# An antibody Fv against a DUF2007 domain from Sunxiuqinia

An arginine on a helix of the target, a DUF2007 domain-containing protein from Sunxiuqinia, offered a binder two things at once: a charged tip for pairing and a long side chain for packing. Around it lay nonpolar and acidic residues from helices, strands and loops. Every structure and outcome described here was computed, and none was measured.

Target sequence: MVIFSGKPIDAEMINQLLNDQGIVTLISNKLMGSIAPWQVSAGGFEPVEVIINKEDQQKARELIAAFHEAE

Starting antibody Fv: VH: QVQLVQSGAEVKKPGSSVKVSCKASGGNSIFLSISWVRQAPGQGLEYLGYIIAVFNEINYNEKFKGRVTITADKSTSTAYMELSSLRSEDTAVYYCARMHMEFSENVWRLDVWGQGTMVTVSS VL: DVVMTQSPLSLPVTLGQPASISCRSSQSLVLSNGNSFVNWFQQRPGQSPRRLIYKVSERYSGVPDRFSGSGSGTDFTLKISRVEAEDVGVYYCMQGRGNTATFGQGTKLEIK

Structure prediction before any mutation:
């Protein structure tokens, strides 16, 4: 399942947060396979997806939420 | 401190649409979580829906399902609420409020509120 | 749908005296951990709502300690130990769960 989609730098931050807590992730970058860089529209396009197993969804949501509150 | 600043007042004709913006400052834009609430003149508060931007999670009050669209722009830390097929009874102040959800119990609270956006629907 | 019913709807209070506002839910708000989750807001004349209390009894930072919340299950109470002039306004209870939230009708607090 897709837990996050957004800009590469934000996806890398989410990916690292989840991996640090033992959650297996997959990164999918839609730009690498289909769209020229100049076609990415500001504000409406989220090219990088962080994908996790559905069984990890609850833990991942709690980890991401706890990280935000600590900031 | 997080602050929420909303777009200005609007006057609309019946059958049209309105889109209200809510810009958050003082926080990380990908963690934008916003609930929308309205208040008709002299009346109480009514929940419309929420967005949790980091998860692209959007939920609507069933009363407004099909007329309300809630979106967010993470790059500008801005949430939007669009209400279509406007009627005179949609005349209200529309608020955004920062939401916090406890995912383990699926309960949530509101803490910081925007200044409100008056939407007047008249022919 | 959970209905939140407030009483009284109008509450005139002498300055310096206590005030008590009731909020009742149509369904139990007890969570799996045994707690209830009810929020309270204050709306001063001409202003946006502002946070007071969450989780029945937890005051937000900056909320004076004369405000307290209590209750469980279906019955919840907001108390002001000594009403001050700045406390004039409308008070709302709220429950938020899943994709829904409901507010009480509001209680208008006035100094008599």
């Amino acid at each position: 399942m897709v837990i996050f989609s957004g800009k590469p730098i934000d996806a890398e931050m989410i990916n690292q947060l989840l991996n640090d807590q033992g959650i297996v992730t997959l990164i999918s970058n839609k730009l690498m396979g289909s769209i020229a860089p100049w076609q990415v529209s500001a504000g409406g396009f989220e090219p990088v997806e962080v994908i996790i197993n559905k069984e990890d969804q609850q833990k991942a949501r709690e980890l991401i939420a706890a990280f935000h509150e600590a900031e | 401190q997080v602050q929420l600043v909303q777009s200005g007042a609007e006057v609309k004709k019946p059958g049209s649409s309105v889109k209200v913006s809510c810009k958050a400052s003082g926080g990380n834009s990908i963690f934008l979580s916003i609930s929308w609430v309205r208040q008709a003149p002299g009346q109480g508060l009514e929940y419309l829906g929420y967005i949790i931007a980091v998860f692209n999670e959007i939920n609507y009050n069933e009363k407004f399902k099909g007329r309300v669209t809630i979106t967010a722009d993470k790059s500008t830390s801005t949430a939007y609420m669009e209400l279509s097929s406007l009627r005179s009874e949609d005349t209200a102040v529309y608020y955004c409020a920062r939401m916090h959800m406890e995912f383990s119990e699926n309960v949530w609270r509101l803490d910081v509120w925007g200044q409100g956006t008056m939407v007047t629907v008249s022919s | 749908d959970v209905v939140m019913t407030q009483s009284p709807l109008s509450l005139p209070v002498t300055l310096g005296q206590p005030a008590s506002i009731s909020c009742r839910s149509s369904q139990s708000l007890v969570l799996s951990n045994g707690n209830s989750f009810v929020n309270w807001f204050q709306q001063r004349p001409g202003q946006s709502p502002r946070r007071l209390i969450y989780k029945v009894s937890e005051r937000y930072s900056g909320v004076p300690d004369r405000f307290s919340g209590s209750g469980s299950g279906t019955d919840f109470t907001l108390k002001i130990s000594r009403v001050e002039a700045e406390d004039v306004g409308v008070y709302y209870c709220m429950q938020g769960r899943g994709n829904t939230a409901t507010f009480g009708q509001g209680t208008k607090l006035e100094i008599k």

Binder residues carry HC or LC for heavy or light chain, and all others belong to the target. Numbering runs sequentially along each chain and follows no antibody scheme.

That arginine, R61, initially formed a salt bridge with HC E57 and lay against HC F55 and HC F103. HC I30, HC F31 and HC V54 covered a largely nonpolar patch including F4, M13 and I64, while framework residue HC K74 reached E46 and the backbone of S5. Each variant was made from the running best, at first the starting design.

## The nonpolar patch and its borders

The first swap, HC F55→Q, replaced a CDR-H2 ring that rested on I3, R61 and I64. Predicted binding was weaker. The variant could not be placed reliably on the target, but a polar amide was probably a poor substitute for a ring against two isoleucines.

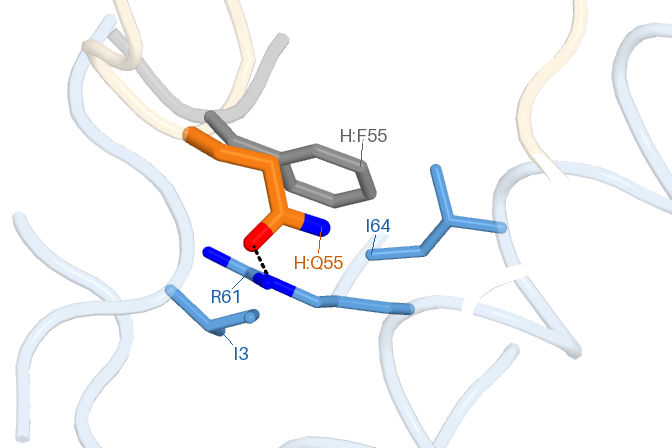
HC F55→Q near I3, R61 and I64, with the old side chain gray, the new one orange and target residues blue. These views use one predicted model apiece and draw its polar contacts as dashes; the text follows the consensus of the predictions, so the two can differ.

HC I30→L + F31→Y + F55→V changed that same ring along with two CDR-H1 residues. HC I30 had touched F4, D10 and M13, and HC F31 had touched M13, I64, F67 and H68. The combination scored below the running best. Its pose was uncertain, so altered branching, an added hydroxyl and a lost ring all remained possible causes.

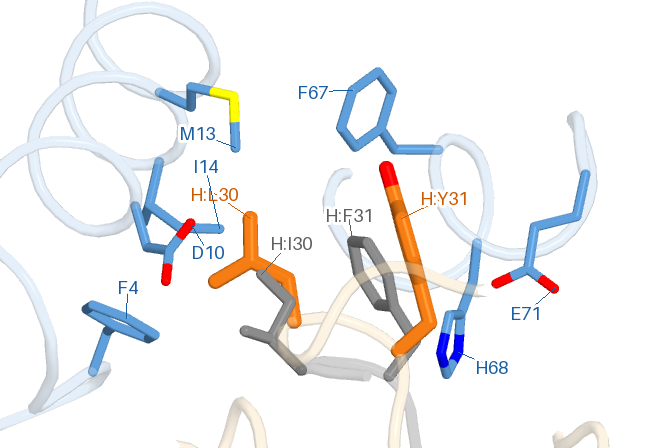
HC I30→L and HC F31→Y beside target F4, D10, M13, I14, F67, H68 and E71.

In HC F55→E + N56→K + F103→S, both rings on R61 were exchanged, as was an asparagine that grazed S5 and E46. HC F103, in CDR-H3, had also contacted A65 and made a backbone hydrogen bond to Q58. This variant came out behind in the prediction, with no dependable pose. Lost aromatic packing was a plausible reason, though no single swap could be blamed.

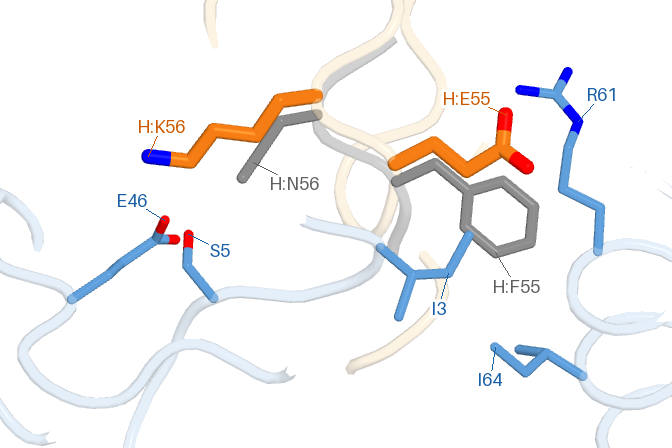
HC F55→E and HC N56→K laid onto the earlier design's pose, with target I3, S5, E46, R61 and I64.

HC F103→Y added a hydroxyl to the ring lying on R61 and A65. The swap was predicted to be neutral and was not kept. Tyrosine preserved the packing and the bond to Q58, which suggested that either ring fitted. A new backbone hydrogen bond between HC F31 and H68 brought no evident advantage.

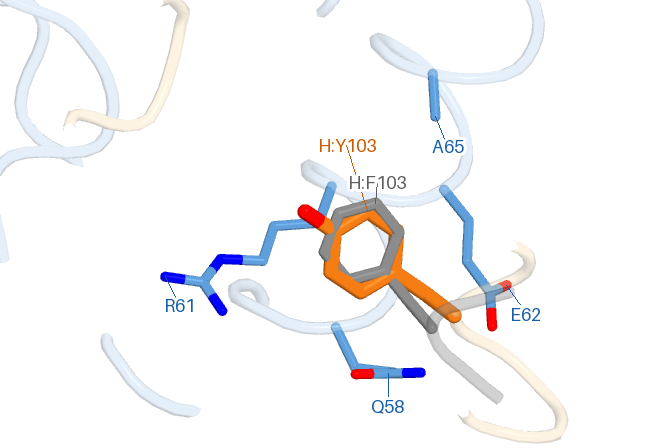
HC F103→Y with target Q58, R61, E62 and A65.

Next, HC N28→K + F31→H + V54→I altered an asparagine at the fringe of E71, the ring spanning M13, I64, F67 and H68, and a valine on F4 and I64. The set was predicted to be harmful. No trustworthy contacts emerged, although histidine may have been too polar for the place phenylalanine had occupied.

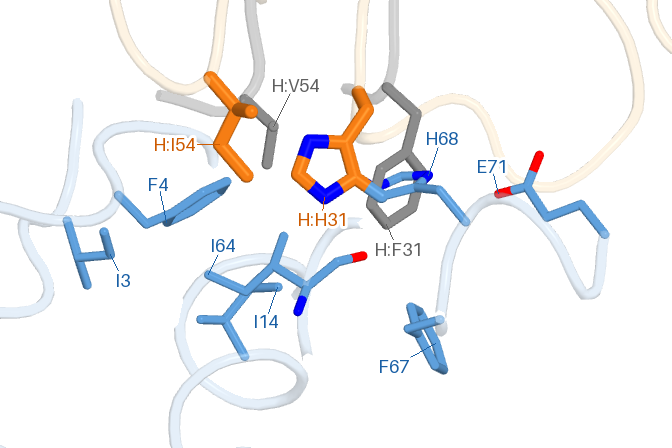
HC F31→H and HC V54→I among target I3, F4, I14, I64, F67, H68 and E71.

HC N56→P changed a residue that only brushed S5 and E46. It scored below the running best and gave no clear binding geometry. Such faint contacts hardly explained the loss, but proline restricts the backbone and may have distorted CDR-H2.

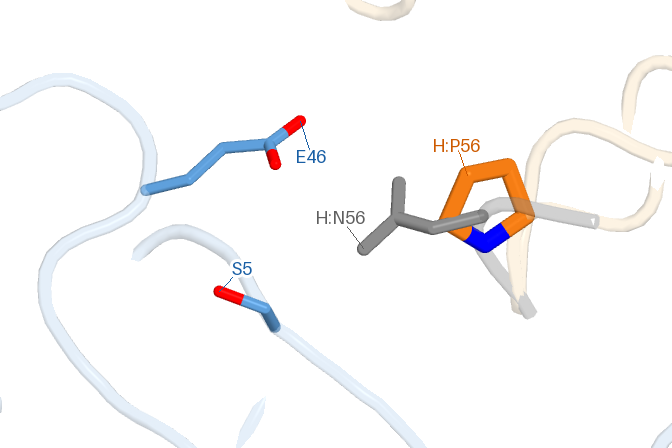
HC N56→P beside target S5 and E46.

HC F31→L + N56→I + H100→G removed the CDR-H1 ring from the nonpolar patch, the asparagine near S5 and E46, and a CDR-H3 histidine that scarcely reached E69. Binding was predicted to weaken, and the pose was unresolved. A smaller packing surface or altered loop shapes could have contributed.

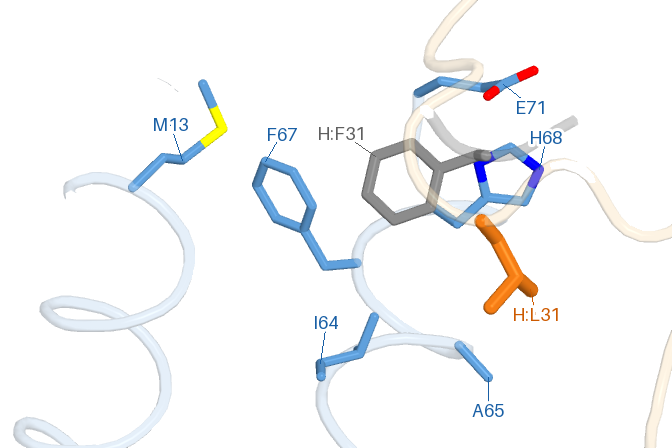
HC F31→L with target M13, I64, A65, F67, H68 and E71.

HC V54→W put a bulky indole where valine had met F4 and I64. It was predicted to be deleterious, leaving the starting design as the running best. With no reliable pose to inspect, crowding was a likely but unconfirmed explanation.

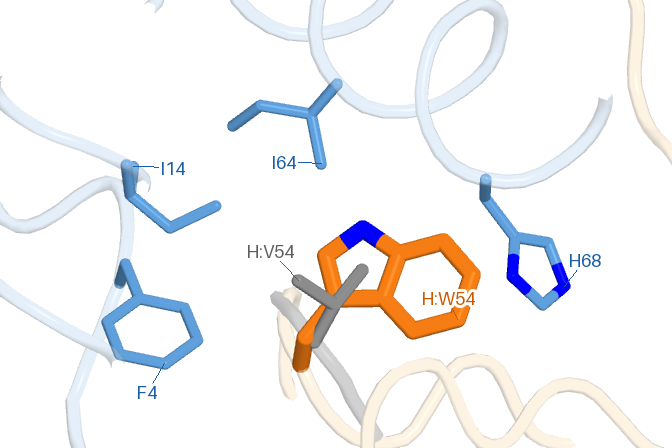
HC V54→W among target F4, I14, I64 and H68.

## The C-terminal edge: H68, E69 and E71

HC H100→F replaced the histidine that had made only glancing contact with E69. The variant came out ahead in the prediction and became the running best. Phenylalanine lay against both H68 and E69, while HC S104 gained a backbone hydrogen bond to E62 and HC R109 a salt bridge with E69. The larger, less polar ring seemed to seat CDR-H3 more closely along the helix.

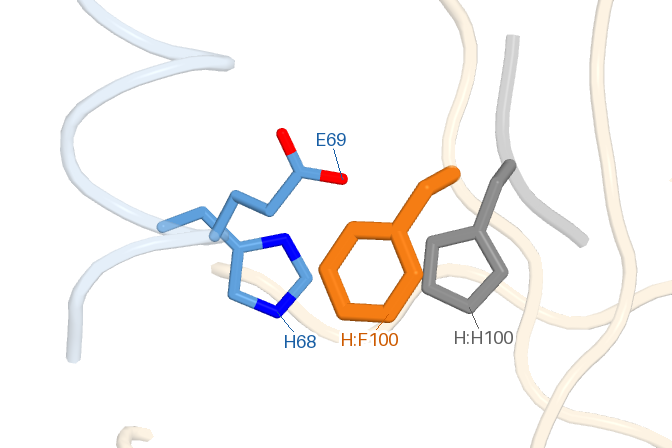
HC H100→F beside target H68 and E69.

In this running best, HC N28 made a backbone hydrogen bond to E71. HC N28→R was predicted to be harmless but no improvement, and was not carried forward. Arginine contacted M13 and formed a salt bridge with E71, gains perhaps offset by the cost of ordering a flexible side chain at the target's terminus.

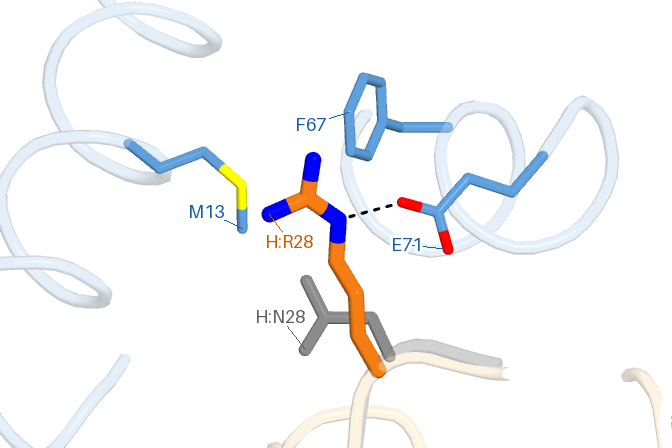
HC N28→R with target M13, F67 and E71.

HC F100→K exchanged the ring on H68 and E69 for a flexible, positively charged chain. Predicted binding was weaker. Lysine hardly reached either residue, suggesting that this position depended more on packing than on a charge opposite to that of E69.

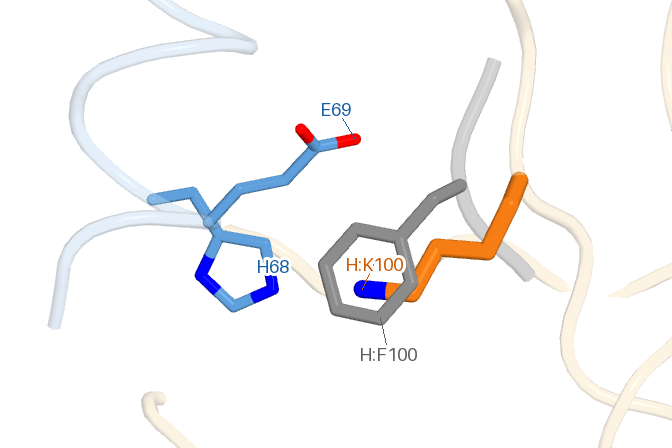
HC F100→K near target H68 and E69.

## The helix face from Q58 to A65

HC F103→Y was tried again, now with HC F100 present and the old ring contacting R61 and A65 without a backbone bond to Q58. This time it was predicted to be beneficial and was kept. HC Y103 made that bond and extended its packing to E62, although the HC E57 salt bridge to R61 and the HC S104 bond to E62 disappeared. The value of tyrosine apparently depended on how the rest of the loop sat.

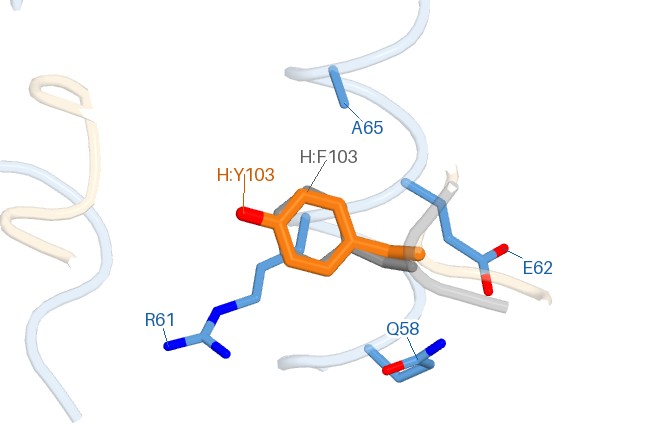
HC F103→Y against target Q58, R61, E62 and A65.

HC Y103→N substituted a short amide for the ring covering R61, E62 and A65. It scored far below the running best. Asparagine retained the Q58 bond and the E62 contact, and HC E57 regained its salt bridge, but this position no longer covered R61 or A65. Those polar interactions evidently could not make up for the ring.

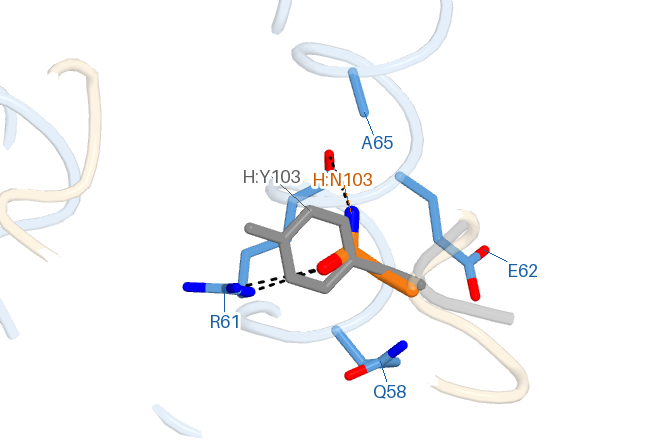
HC Y103→N with target Q58, R61, E62 and A65.

## The rim of the site and the surface at F4

HC N28→R + HC E102→D + LC N33→S changed an asparagine lying loosely against M13 and E71, and two residues with no lasting target contact. Predicted binding was stronger, and all three swaps entered the running best. HC R28 packed against M13 and E71 and paired with the latter's charge, while HC I30 lost touch with M13. Because arginine alone had been neutral in an earlier background and the other new residues still made no steady contact, the gain could not be assigned to one swap.

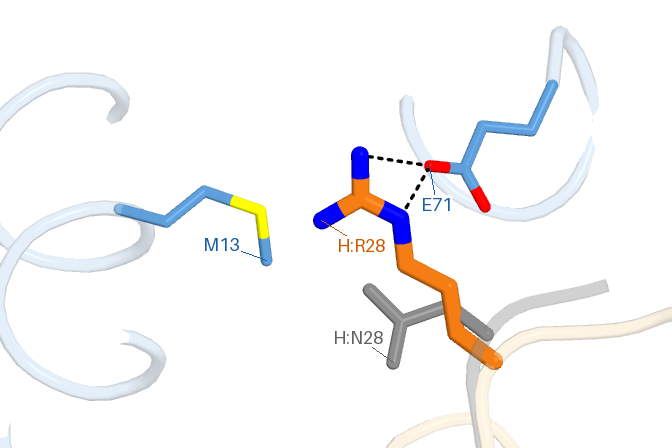
HC N28→R beside target M13 and E71.

HC F100→H restored the original residue in place of the ring on H68 and E69. The variant came out far behind in the prediction. Histidine met E69 but not H68, supporting the inference that phenylalanine helped by spanning both.

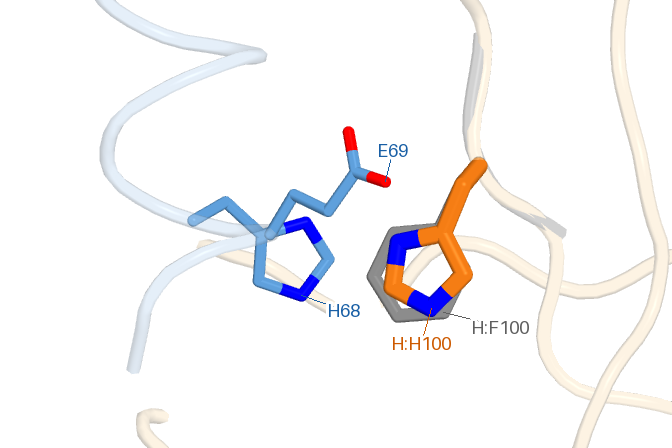
HC F100→H with target H68 and E69.

HC V54→I + F100→H + N106→D combined that reversal with a swap of the valine on F4 and I64 and another at a position without steady contact. The set was predicted to be strongly deleterious. Histidine again missed H68, isoleucine touched F4 but not I64, and HC S75 lost a contact with F45. The reversal, already very costly alone, was probably the main cause.

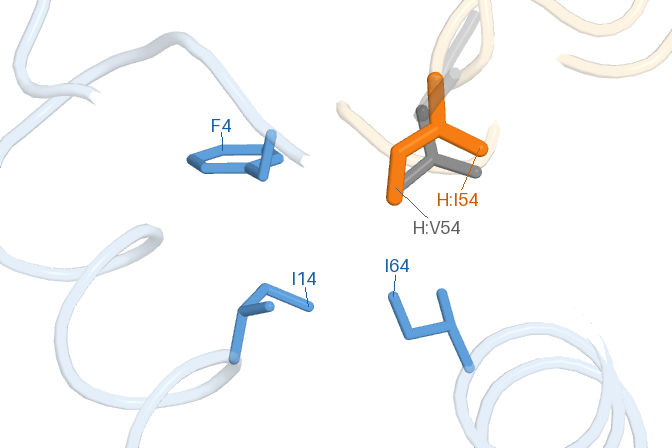
HC V54→I near target F4, I14 and I64.

HC V54→I + S104→G replaced the same valine and a serine resting on E62. The pair was predicted to be helpful and was retained. Isoleucine again met only F4, glycine merely skimmed Q58 and E62, and the HC S75 contact with F45 was lost. These contacts did not explain the gain. Glycine may have relaxed the backbone beside HC Y103, but neither swap was tested alone.

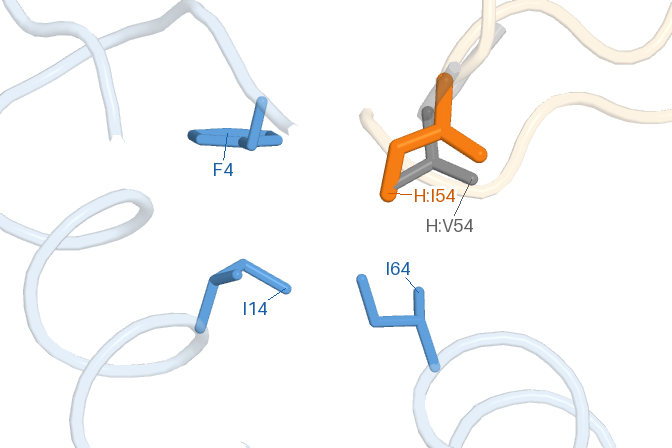
HC V54→I with target F4, I14 and I64.

## The interface as a whole

That last variant was the overall best, carrying HC N28→R + V54→I + H100→F + E102→D + F103→Y + S104→G and LC N33→S. It came out far ahead of the starting design in the prediction, with moderate confidence in its modelled interface.

Final design: VH: QVQLVQSGAEVKKPGSSVKVSCKASGGRSIFLSISWVRQAPGQGLEYLGYIIAIFNEINYNEKFKGRVTITADKSTSTAYMELSSLRSEDTAVYYCARMFMDYGENVWRLDVWGQGTMVTVSS VL: DVVMTQSPLSLPVTLGQPASISCRSSQSLVLSSGNSFVNWFQQRPGQSPRRLIYKVSERYSGVPDRFSGSGSGTDFTLKISRVEAEDVGVYYCMQGRGNTATFGQGTKLEIK

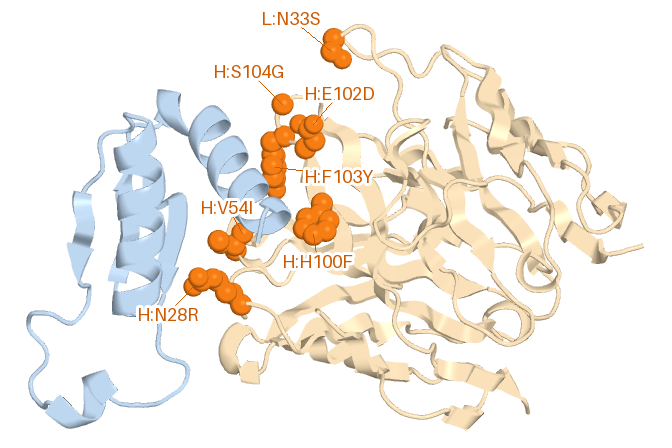
The whole final complex, with the target pale blue, the binder pale orange and side chains that differ from the start as orange spheres.

Above all, the predictions favored aromatic rings along the target's C-terminal helix: phenylalanine at HC 100 across H68 and E69 and, once that was present, tyrosine at HC 103 over R61, E62 and A65. They also favored keeping HC F55 on I3, R61 and I64, with a modest aliphatic side chain at HC 54 against F4. HC I30 on F4 and D10 and HC F31 on F67 and H68 appeared worth preserving, although they were changed only in combinations. Positive side chains at HC 28, HC 74 and HC 109 paired with E71, E46 and E69 respectively, but an added salt bridge did not by itself ensure a gain.

The predictions disfavored polar replacements for the rings, namely glutamine at HC 55, histidine or lysine at HC 100 and asparagine at HC 103, as well as tryptophan at HC 54 and proline at HC 56. The binder they favored laid well-fitted rings on the helix and placed complementary charges around them.